The target is an excisionase from Erwiniaceae: MINLECVPISMYCRATGESIEVINKRVRTGIWQEGRHVLRIYGVRERWIDLAAVDEWARKSRPSKDFEPNWAALDDH

The starting binder was an antibody Fv, with heavy-chain and light-chain variable domains: VH: EVQLQQSGPVLVKPGASVKISCKASGYTFTNYEMHWVRQSNGKSLEWIGRIDPEDGSTSYKHNFKDKASLTVDKSSSTAYMELHSLTSEDSAVYYCARQAWDYWGQGTTLTVSS VL: QAVVTQESALTTSPGETVTLTCRSSTGSVAILPYANWVQEKPDHLFTGLIAGAINRLPGVPARFSGSLIGDKAALTITGAQTEDEAIYFCALDIDDIDVFGGGTKLTVL

In silico complex, binder last:
């Protein structure tokens, strides 16, 4: 498995169990920022998630340590 | 610099329709949804709806579904709101605002006078 | 229909700390992380201040901060200045509908 710092939004949703609708609402309301947490890449239709930005957001939003997604889980099946 | 430039003030008679424009510059237009709101007599803001410029999908507050129609022109980076069947109660200042409410147009004053 | 409630008016003095609040009429706390704060200055000048309840937008002075307190979203101005005299709106995203509060008129004397 490659250790990626940015992943396609579909992979992020599968790994975390979060829906696309929740992510869209975060971006719409400014919890996540276009160009920081969610990236649109020229010539690429699917949005990408910056995992470092998401981790920073999670730590700053609560004193708890939010679980980082387990990308290896996508490979078990 | 992000800018949202709206069309100028409009004076119309009851029953008319108008189309207000909001030209975006300084950012990638299709990456951000556009909201429309109005403010009557210095009162609170009323959300009218939003449009995703990428695919043209819209959401409206229930009471504006028959009043407003939101569209975009990607090639000119311009959002539009058409208002239908105007009455004096629709007299207000109308604003476009980018998603997350970070940047706002200068407002378009609509006066509906008999 | 959910109503977003804000103080109608507050008065403060230069250098003081003042906190404005925003809540849903239903008392829901689940929507508060989606709160946005917007400033209206004279001549219909609207500027975003806080997005996602806590995130200060670029160019916004550090004296503005957002937080969540109980069933409320809060905007705190630490060390208010005379130019902070404005109307402050809170917006909440309730079931994909954006709802604005009535706005708080802040006077700085």
């Amino acid at each position: 498995m490659i250790n990626l710092e940015c992943v396609p939004i579909s992979m992020y949703c599968r790994a975390t169990g979060e829906s696309i609708e929740v992510i869209n609402k975060r971006v719409r309301t400014g919890i996540w920022q276009e160009g920081r947490h969610v990236l649109r890449i020229y010539g690429v239709r699917e949005r990408w998630i910056d995992l470092a930005a998401v981790d920073e957001w999670a730590r700053k939003s609560r004193p708890s340590k939010d679980f980082e997604p387990n990308w290896a889980a996508l490979d078990d099946h | 610099e992000v800018q949202l430039q709206q069309s100028g003030p409009v004076l119309v008679k009851p029953g008319a329709s108008v189309k207000i424009s909001c030209k975006a510059s300084g950012y990638t237009f299709t990456n951000y949804e556009m909201h429309w709101v109005r403010q009557s007599n210095g009162k609170s803001l009323e959300w009218i709806g939003r449009i995703d410029p990428e695919d043209g999908s819209t959401s409206y507050k229930h009471n504006f579904k028959d009043k407003a129609s939101l569209t975009v022109d990607k090639s000119s980076s311009t959002a539009y709101m058409e208002l239908h069947s105007l009455t004096s109660e629709d007299s207000a200042v109308y604003y476009c605002a980018r998603q997350a409410w970070d940047y706002w147009g200068q407002g378009t004053t609509l006066t509906v006078s008999s | 229909q959910a109503v977003v409630t804000q103080e109608s008016a507050l008065t403060t003095s230069p250098g003081e700390t003042v906190t404005l609040t925003c809540r849903s009429s239903t008392g829901s706390v689940a929507i508060l992380p989606y709160a946005n704060w917007v400033q209206e200055k004279p001549d219909h000048l609207f500027t975003g201040l806080i997005a996602g309840a806590i995130n200060r937008l670029p160019g916004v002075p550090a004296r503005f901060s957002g937080s969540l307190i109980g069933d409320k979203a809060a905007l705190t101005i630490t060390g208010a200045q005379t130019e902070d005299e404005a109307i402050y709106f809170c917006a909440l995203d309730i079931d994909d509908i954006d709802v604005f509060g009535g706005g708080t008129k802040l006077t700085v004397l």

The starting site centred on the end of a target helix, carrying Lys25, Arg28 and Thr29, and the loop that follows. Heavy-chain Glu33 and light-chain Asp93 and Asp96 formed salt bridges with target Arg28, while light-chain Ala51 and Gly52 lay against target Gly30 and Thr29. Residues are numbered sequentially along each chain, without an antibody numbering scheme. All the structures and binding effects here were computed, and none was measured.

Under the first trial, heavy-chain Glu33→Asp + light-chain Ala51→Thr + Gly52→Thr, the predicted interface became weaker. The swaps shortened the acid that reached target Arg28 and put branched side chains where small residues had met target Thr29 and Gly30. Crowding is plausible, but the variant could not be placed reliably and no single swap can be blamed. The starting design remained the current lead.

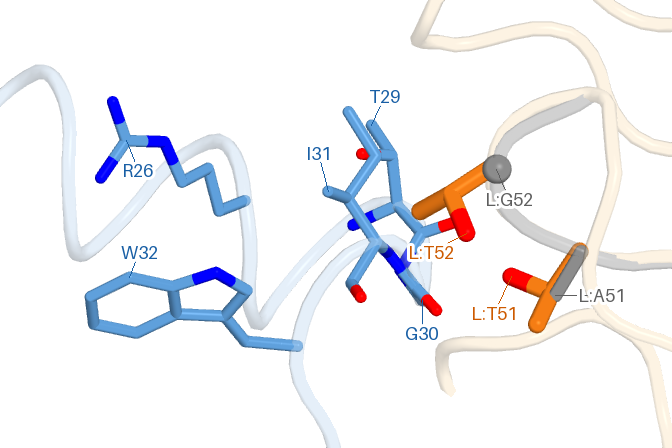
Light-chain Ala51→Thr + Gly52→Thr, superimposed near target residues including Thr29 and Gly30, with old side chains gray, new ones orange and the target's residues blue. Throughout, dashed lines are the polar contacts of just the one model drawn; some don't hold up in repeat predictions, and the text doesn't count them.

My read on heavy-chain Gln99→Lys + light-chain Asn36→Thr was a probable loss in predicted affinity. The glutamine, in CDR-H3, had rested against target Arg28, and the asparagine, in CDR-L1, had hydrogen-bonded to the backbone of target Thr29. Lysine might repel the arginine, and threonine might fall short of that backbone, but no trustworthy pose emerged to check either idea.

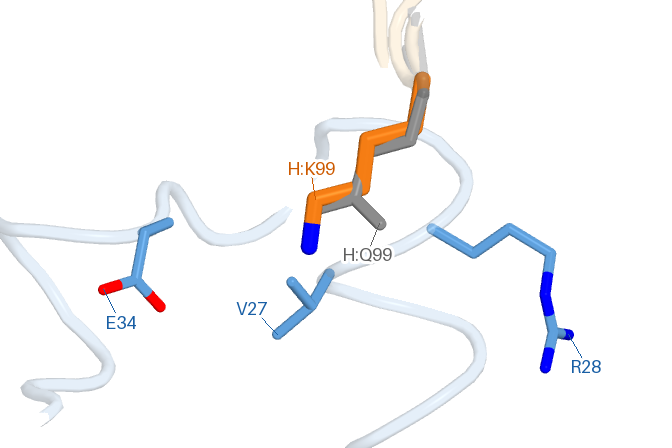
Heavy-chain Gln99→Lys, superimposed near target Val27, Arg28 and Glu34.

In a word, the prediction for light-chain Ser28→Asp + Ala30→Asp was neutral. Neither CDR-L1 position made lasting contact with the target before or after, so the added negative charges apparently found no partner. The swaps were not kept.

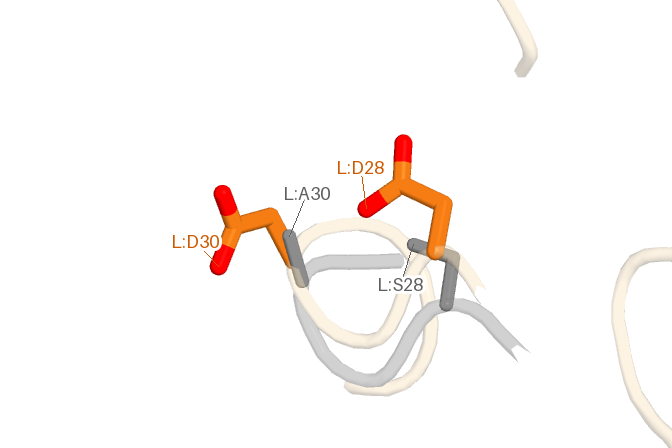
Light-chain Ser28→Asp + Ala30→Asp, with no target residue near enough to draw.

With light-chain Gly52→Met alone, the modelled interface weakened. This CDR-L2 glycine had made a backbone-to-backbone hydrogen bond with target Thr29, and the methionine variant had no dependable pose. Glycine allows close approaches and unusual backbone angles, either of which may have mattered here.

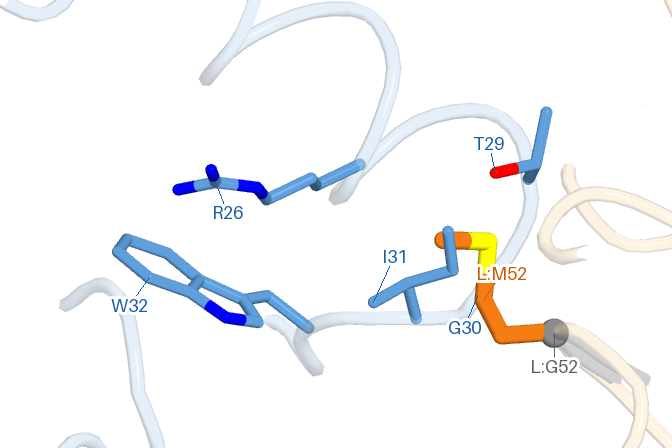
Light-chain Gly52→Met, superimposed near target Thr29, Gly30 and Ile31.

I read light-chain Ala51→Gln + Ile54→Phe as a large gain in predicted affinity. The framework alanine had simply leaned on target Gly30, whereas the longer, polar glutamine hydrogen-bonded to target Gln33. In CDR-L2, isoleucine had only grazed target Ser61, but phenylalanine settled against target Trp57 and Lys60, whose ring and long aliphatic stem suit an aromatic neighbour.

The pose shifted too. Light-chain Tyr34 gained contact with target Trp57 and a hydrogen bond to target Ser61, which light-chain Leu32 also reached. Heavy-chain Asn31 let go of target Glu34, and heavy-chain Arg50 moved away from the like charge of target Arg28. The firmer engagement of this second helix probably helped, though the trial did not separate the swaps. Both entered the current lead.

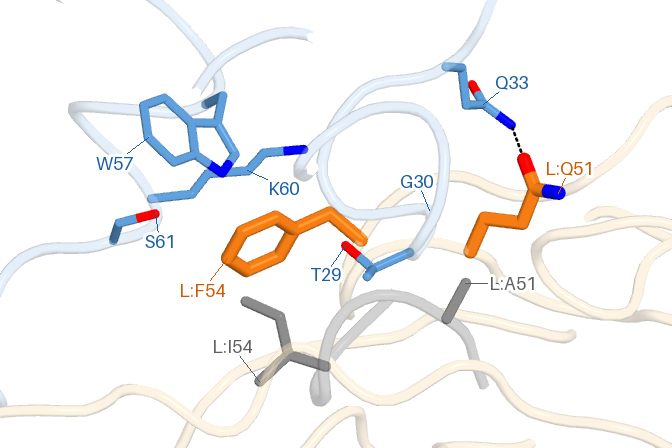
Light-chain Ala51→Gln + Ile54→Phe, with target Gly30, Gln33, Trp57, Lys60 and Ser61.

The word for heavy-chain Asn31→Asp, as computed, was neutral. This CDR-H1 residue stayed against target Arg40 and added a salt bridge to it. The cost of pulling charges out of water may have offset their attraction, and the current lead kept its asparagine.

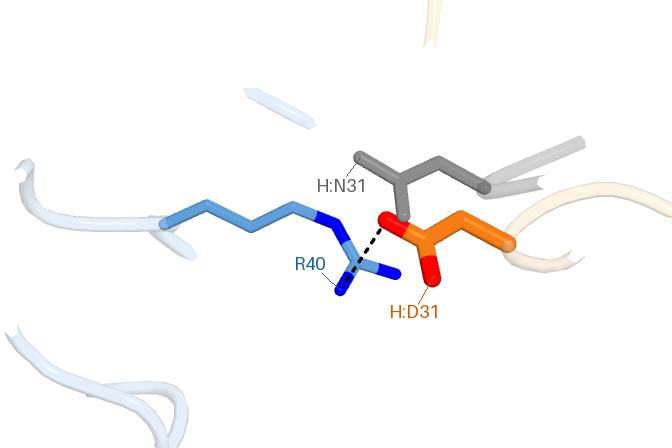
Heavy-chain Asn31→Asp beside target Arg40.

Under heavy-chain Ala100→Gly + light-chain Leu32→Val + Leu57→Ser, the predicted interface became much weaker. Each swap trimmed a side chain. Valine lost the leucine's contact with target Ser61, serine lost a faint touch on target Gln33, and glycine brushed only target Arg28, where alanine had also brushed Thr29 and Gly30. In the shifted pose, light-chain Tyr34 and Phe54 both left target Trp57, and heavy-chain Arg50 approached target Arg28 again. Those indirect changes may explain much of the drop.

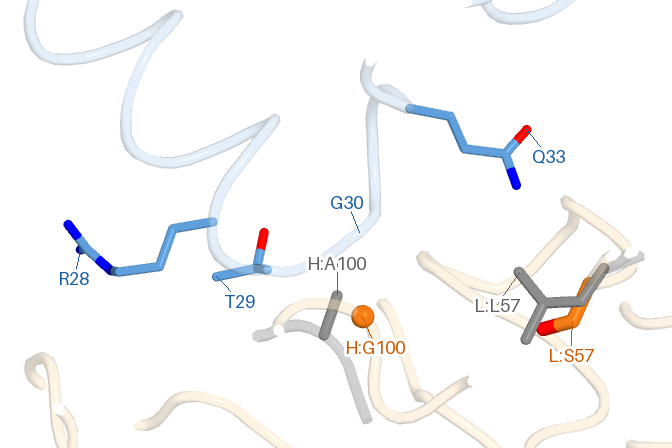
Heavy-chain Ala100→Gly + light-chain Leu57→Ser, with target Arg28, Thr29, Gly30 and Gln33.

My read on light-chain Tyr34→Leu + Gly52→Tyr was a large loss in expected affinity. The CDR-L1 tyrosine had nestled among target Ile31, Trp57 and Ser61, hydrogen-bonding to the serine, while the glycine's backbone now paired with that of target Gly30. Leucine lacks both ring and hydroxyl, and a tyrosine could crowd the glycine's spot. Either might explain why no convincing pose was found.

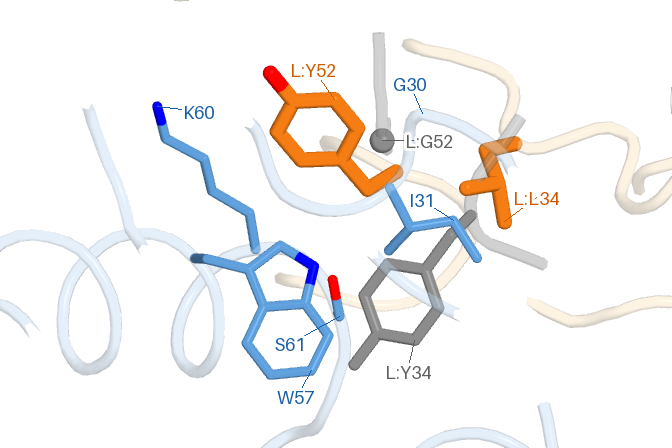
Light-chain Tyr34→Leu + Gly52→Tyr, with target Gly30, Ile31, Trp57, Lys60 and Ser61.

Summed up briefly, heavy-chain Gln99→Asn + light-chain Leu32→Ala was predicted to be far worse. Asparagine hydrogen-bonded to the backbone of target Val27 and Arg28, which glutamine had only skimmed. But alanine lost contact with target Ser61, light-chain Tyr34 lost its packing against target Trp57 and its bond to Ser61, and heavy-chain Glu33 lost its salt bridge to target Arg28. Shrinking light-chain Leu32 had again coincided with a displaced tyrosine, suggesting a supporting role for the leucine.

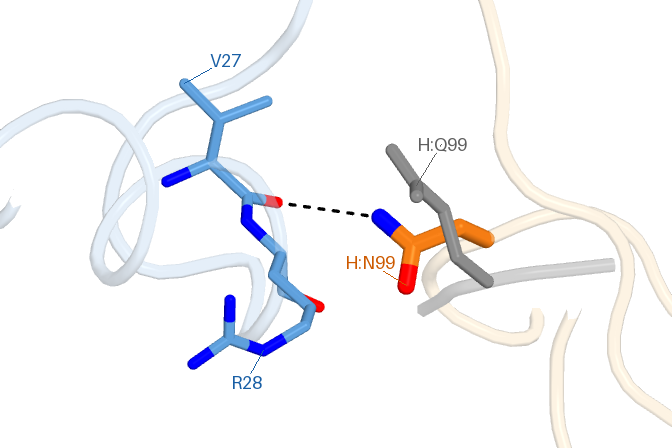
Heavy-chain Gln99→Asn beside target Val27 and Arg28.

With heavy-chain Asn31→Gln + light-chain Gln51→Tyr + Asp96→Asn, the computed interface grew far weaker. The original residues had, respectively, touched target Arg40, hydrogen-bonded to target Gln33 and formed a salt bridge with target Lys25. A rigid tyrosine may fit poorly in the glutamine's place, but the new pose was too uncertain to show what happened.

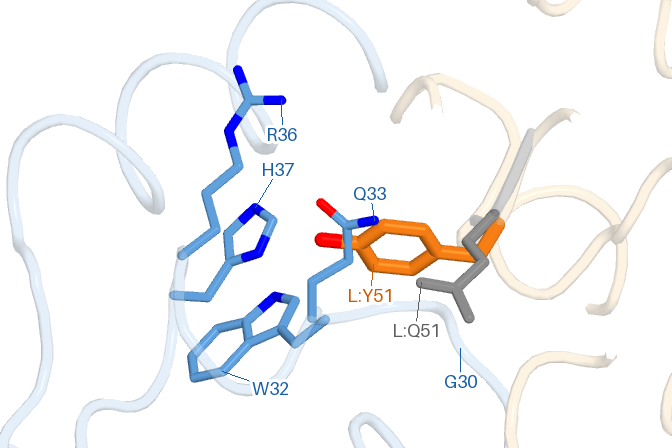
Light-chain Gln51→Tyr, superimposed near target Gly30, Trp32, Gln33, Arg36 and His37.

I read heavy-chain Asn31→Tyr + light-chain Asp96→Asn as probably making no real difference to predicted affinity. Tyrosine still lay against target Arg40, and in CDR-L3 a hydrogen bond to target Lys25 replaced the salt bridge. Neither swap was kept, but the tolerance at these positions pointed toward light-chain Gln51→Tyr as the previous trial's likely problem.

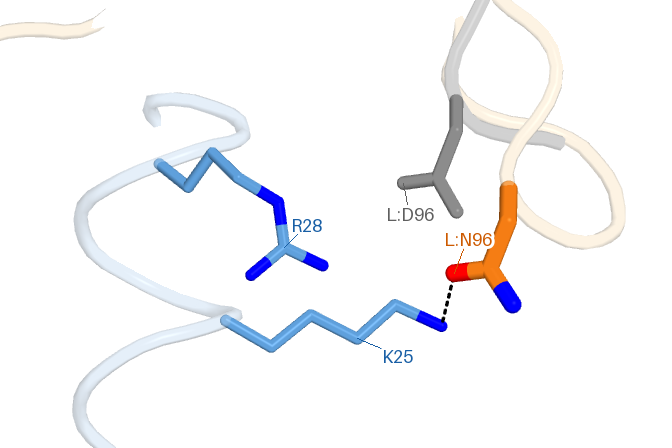
Light-chain Asp96→Asn beside target Lys25 and Arg28.

In a word, the prediction for light-chain Leu57→Ile was better. At this CDR-L2 position, both isomers made only glancing contact with target Gln33. The pose shifted, but the contacts did not explain the gain. Isoleucine joined the current lead.

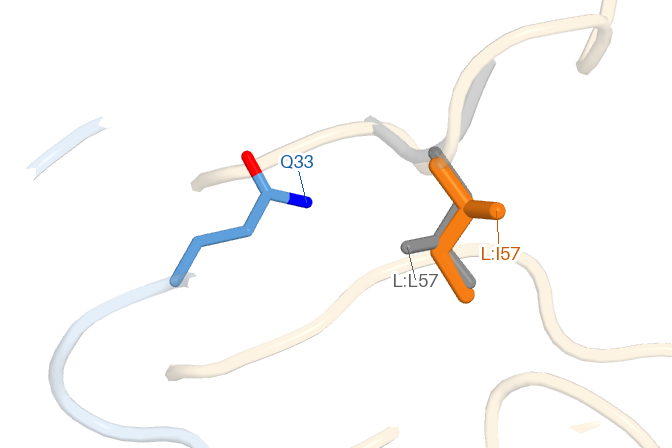
Light-chain Leu57→Ile, superimposed near target Gln33.

Under heavy-chain Glu33→Gln + Trp101→Phe + light-chain Ser28→Asp, the modelled interface became weaker. Glutamine, in CDR-H1, stayed against target Arg28 but gave up the salt bridge, and the other swapped positions had no persistent contact before or after. The pose moved, adding hydrogen bonds from heavy-chain Gln99 and light-chain Asn55 to the target backbone. These mixed changes left the cause unclear.

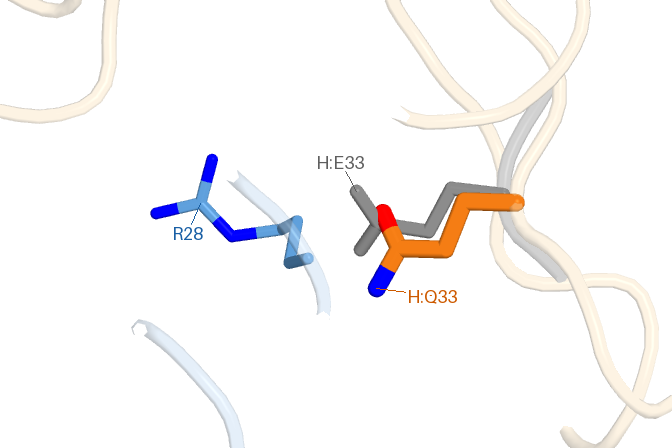
Heavy-chain Glu33→Gln beside target Arg28.

My read on heavy-chain Tyr32→Arg + Glu33→Lys + light-chain Gly27→Asp was no real change in expected affinity. Arginine kept the tyrosine's contact with target Glu34, and the light-chain position stayed off the interface. Lysine replaced a salt bridge to target Arg28 with a like charge, while light-chain Asp93 gained a bridge to that arginine, perhaps compensating. The heavy-chain acid thus looked dispensable, though the current lead stayed as it was.

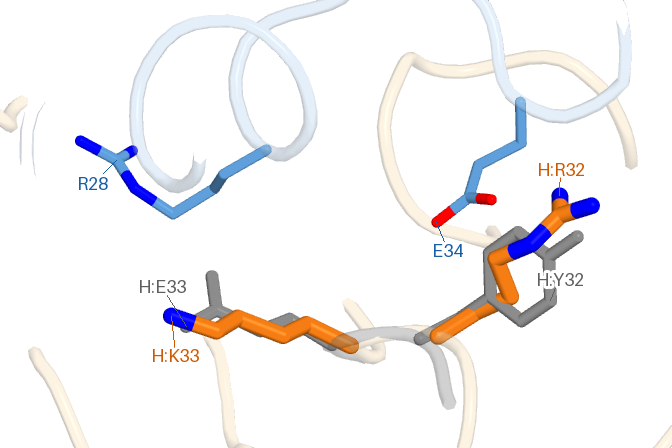
Heavy-chain Tyr32→Arg + Glu33→Lys, with target Arg28 and Glu34.

The word for light-chain Thr26→Val, as computed, was worse. The swap exchanged a hydroxyl for a methyl group in CDR-L1. Neither residue touched the target consistently, so the contacts offered no explanation.

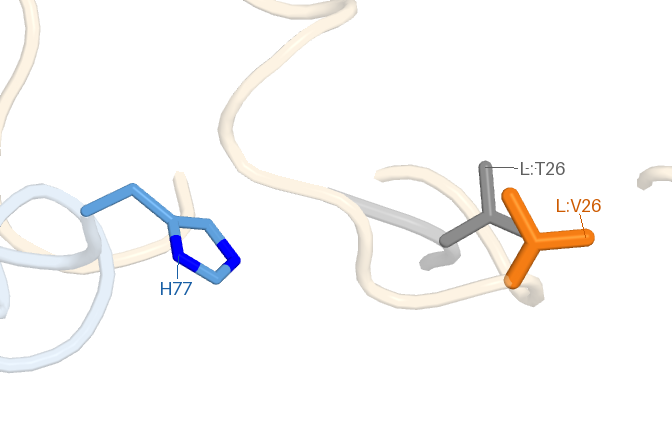
Light-chain Thr26→Val, with target His77.

With heavy-chain Asn31→Asp + light-chain Gln51→Ala + Phe54→Ile, the predicted interface weakened sharply. The light-chain swaps restored the starting residues: alanine traded the bond to target Gln33 for contact with Gly30, and isoleucine touched target Ser61 instead of Trp57 and Lys60. As the pose shifted, light-chain Leu32 and Tyr34 also lost contacts on that helix. Aspartate bridged to target Arg40 but sat near the like charge of target Glu34. Since that swap had been neutral alone, the reversions were the likelier cause.

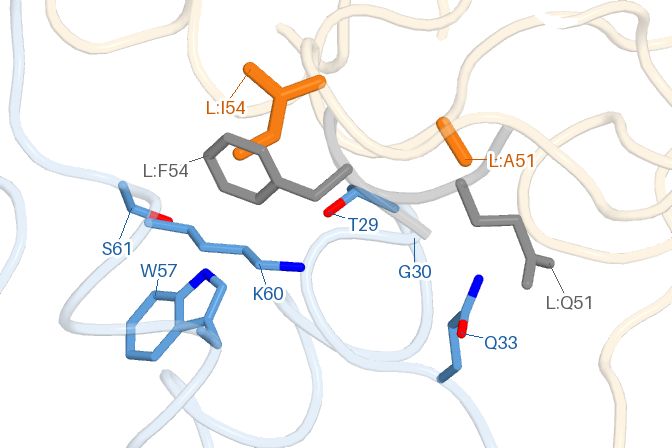
Light-chain Gln51→Ala + Phe54→Ile, with target Gly30, Gln33, Trp57, Lys60 and Ser61.

I read heavy-chain Glu33→Gln + Trp101→Phe + Asp102→Ser as a probable gain in predicted affinity. Glutamine again rested on target Arg28 without a salt bridge, and neither CDR-H3 position held the target before or after. Hydrogen bonds appeared from heavy-chain Asn31 to target Arg40, heavy-chain Gln99 to the backbone of target Val27, and light-chain Gln51 to the backbone of target Gly30. Meanwhile, light-chain Asn55 released target Gln33 and Arg36, and light-chain Asp93 lost its bridge to target Lys25.

The first two swaps had fared worse alongside light-chain Ser28→Asp, so the difference lay in adding heavy-chain Asp102→Ser, omitting that light-chain swap, or both. Either effect was presumably indirect. All three heavy-chain swaps entered the current lead.

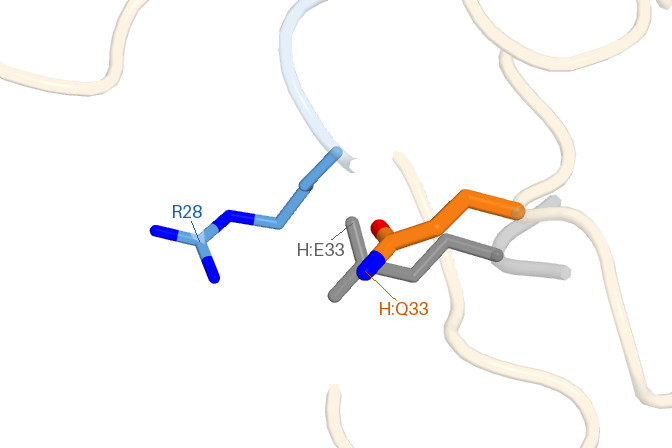
Heavy-chain Glu33→Gln next to target Arg28.

Summed up briefly, light-chain Gln51→Ala was predicted to be far worse. Glutamine had lain against target Gln33 and hydrogen-bonded both to it and to the backbone of target Gly30. Alanine's methyl group cannot form such bonds, and the variant had no reliable pose. Made alone, this swap gave the clearest evidence that the current lead depended on that glutamine.

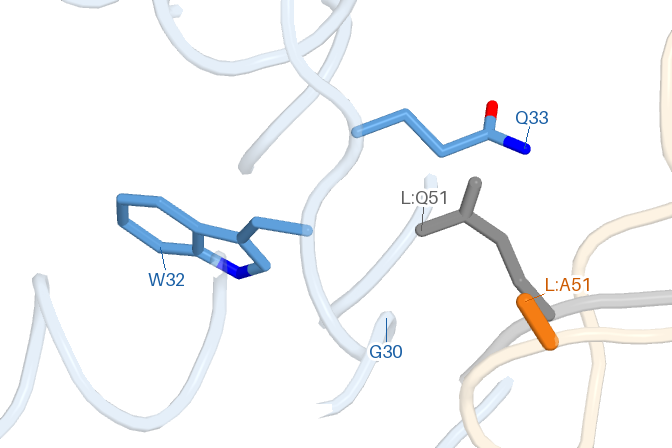
Light-chain Gln51→Ala, with target Gly30, Trp32 and Gln33.

The best design overall carried heavy-chain Glu33→Gln + Trp101→Phe + Asp102→Ser and light-chain Ala51→Gln + Ile54→Phe + Leu57→Ile. It was predicted to be far better than the start, with a confidently modelled interface.

Its sequence was: VH: EVQLQQSGPVLVKPGASVKISCKASGYTFTNYQMHWVRQSNGKSLEWIGRIDPEDGSTSYKHNFKDKASLTVDKSSSTAYMELHSLTSEDSAVYYCARQAFSYWGQGTTLTVSS VL: QAVVTQESALTTSPGETVTLTCRSSTGSVAILPYANWVQEKPDHLFTGLIQGAFNRIPGVPARFSGSLIGDKAALTITGAQTEDEAIYFCALDIDDIDVFGGGTKLTVL

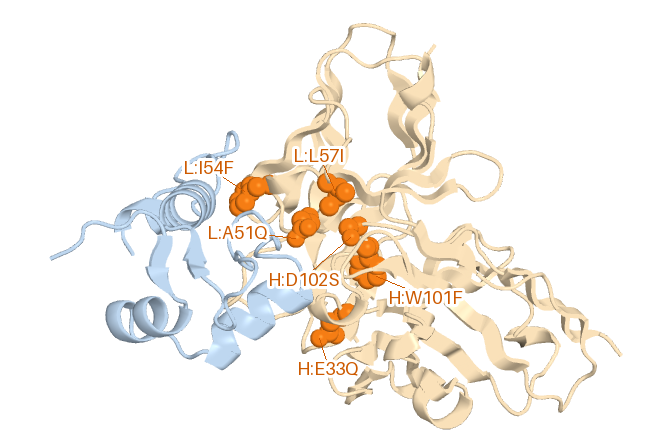
The whole final complex, with the target pale blue, the binder pale orange and side chains that differ from the start as orange spheres.

Against this target, the predictions favored a light chain that gripped both the target loop around Gly30 and the target helix bearing Trp57. At the loop, that meant a hydrogen-bonding glutamine at light-chain 51 and a glycine at 52 for close backbone pairing, each supported by a single swap. At the helix, it meant aromatic light-chain Tyr34 and Phe54 and a full-sized Leu32, although these were only changed in combination. The final light-chain framework extended the interface, with Leu68, Ile69 and Gly70 meeting target Pro63, Asp66 and Ser64, but was never varied.

Charge appeared to matter less than fit. Target Arg28 ended up against heavy-chain Gln33 and Gln99, with light-chain Asp96 bridging to it and to target Lys25, yet an amide could stand in for that acid in one pairing. Heavy-chain 31 accepted asparagine, aspartate or tyrosine against target Arg40. The predictions also preferred light-chain Ile57 and Thr26, and heavy-chain Gln33, Phe101 and Ser102 as a set, for reasons the contacts left open. They offered no reward for an extra salt bridge to target Arg40 or for acids away from the interface, and they argued against bulk at light-chain 52, alanine or tyrosine at light-chain 51, and swaps that pull the light-chain aromatics off target Trp57.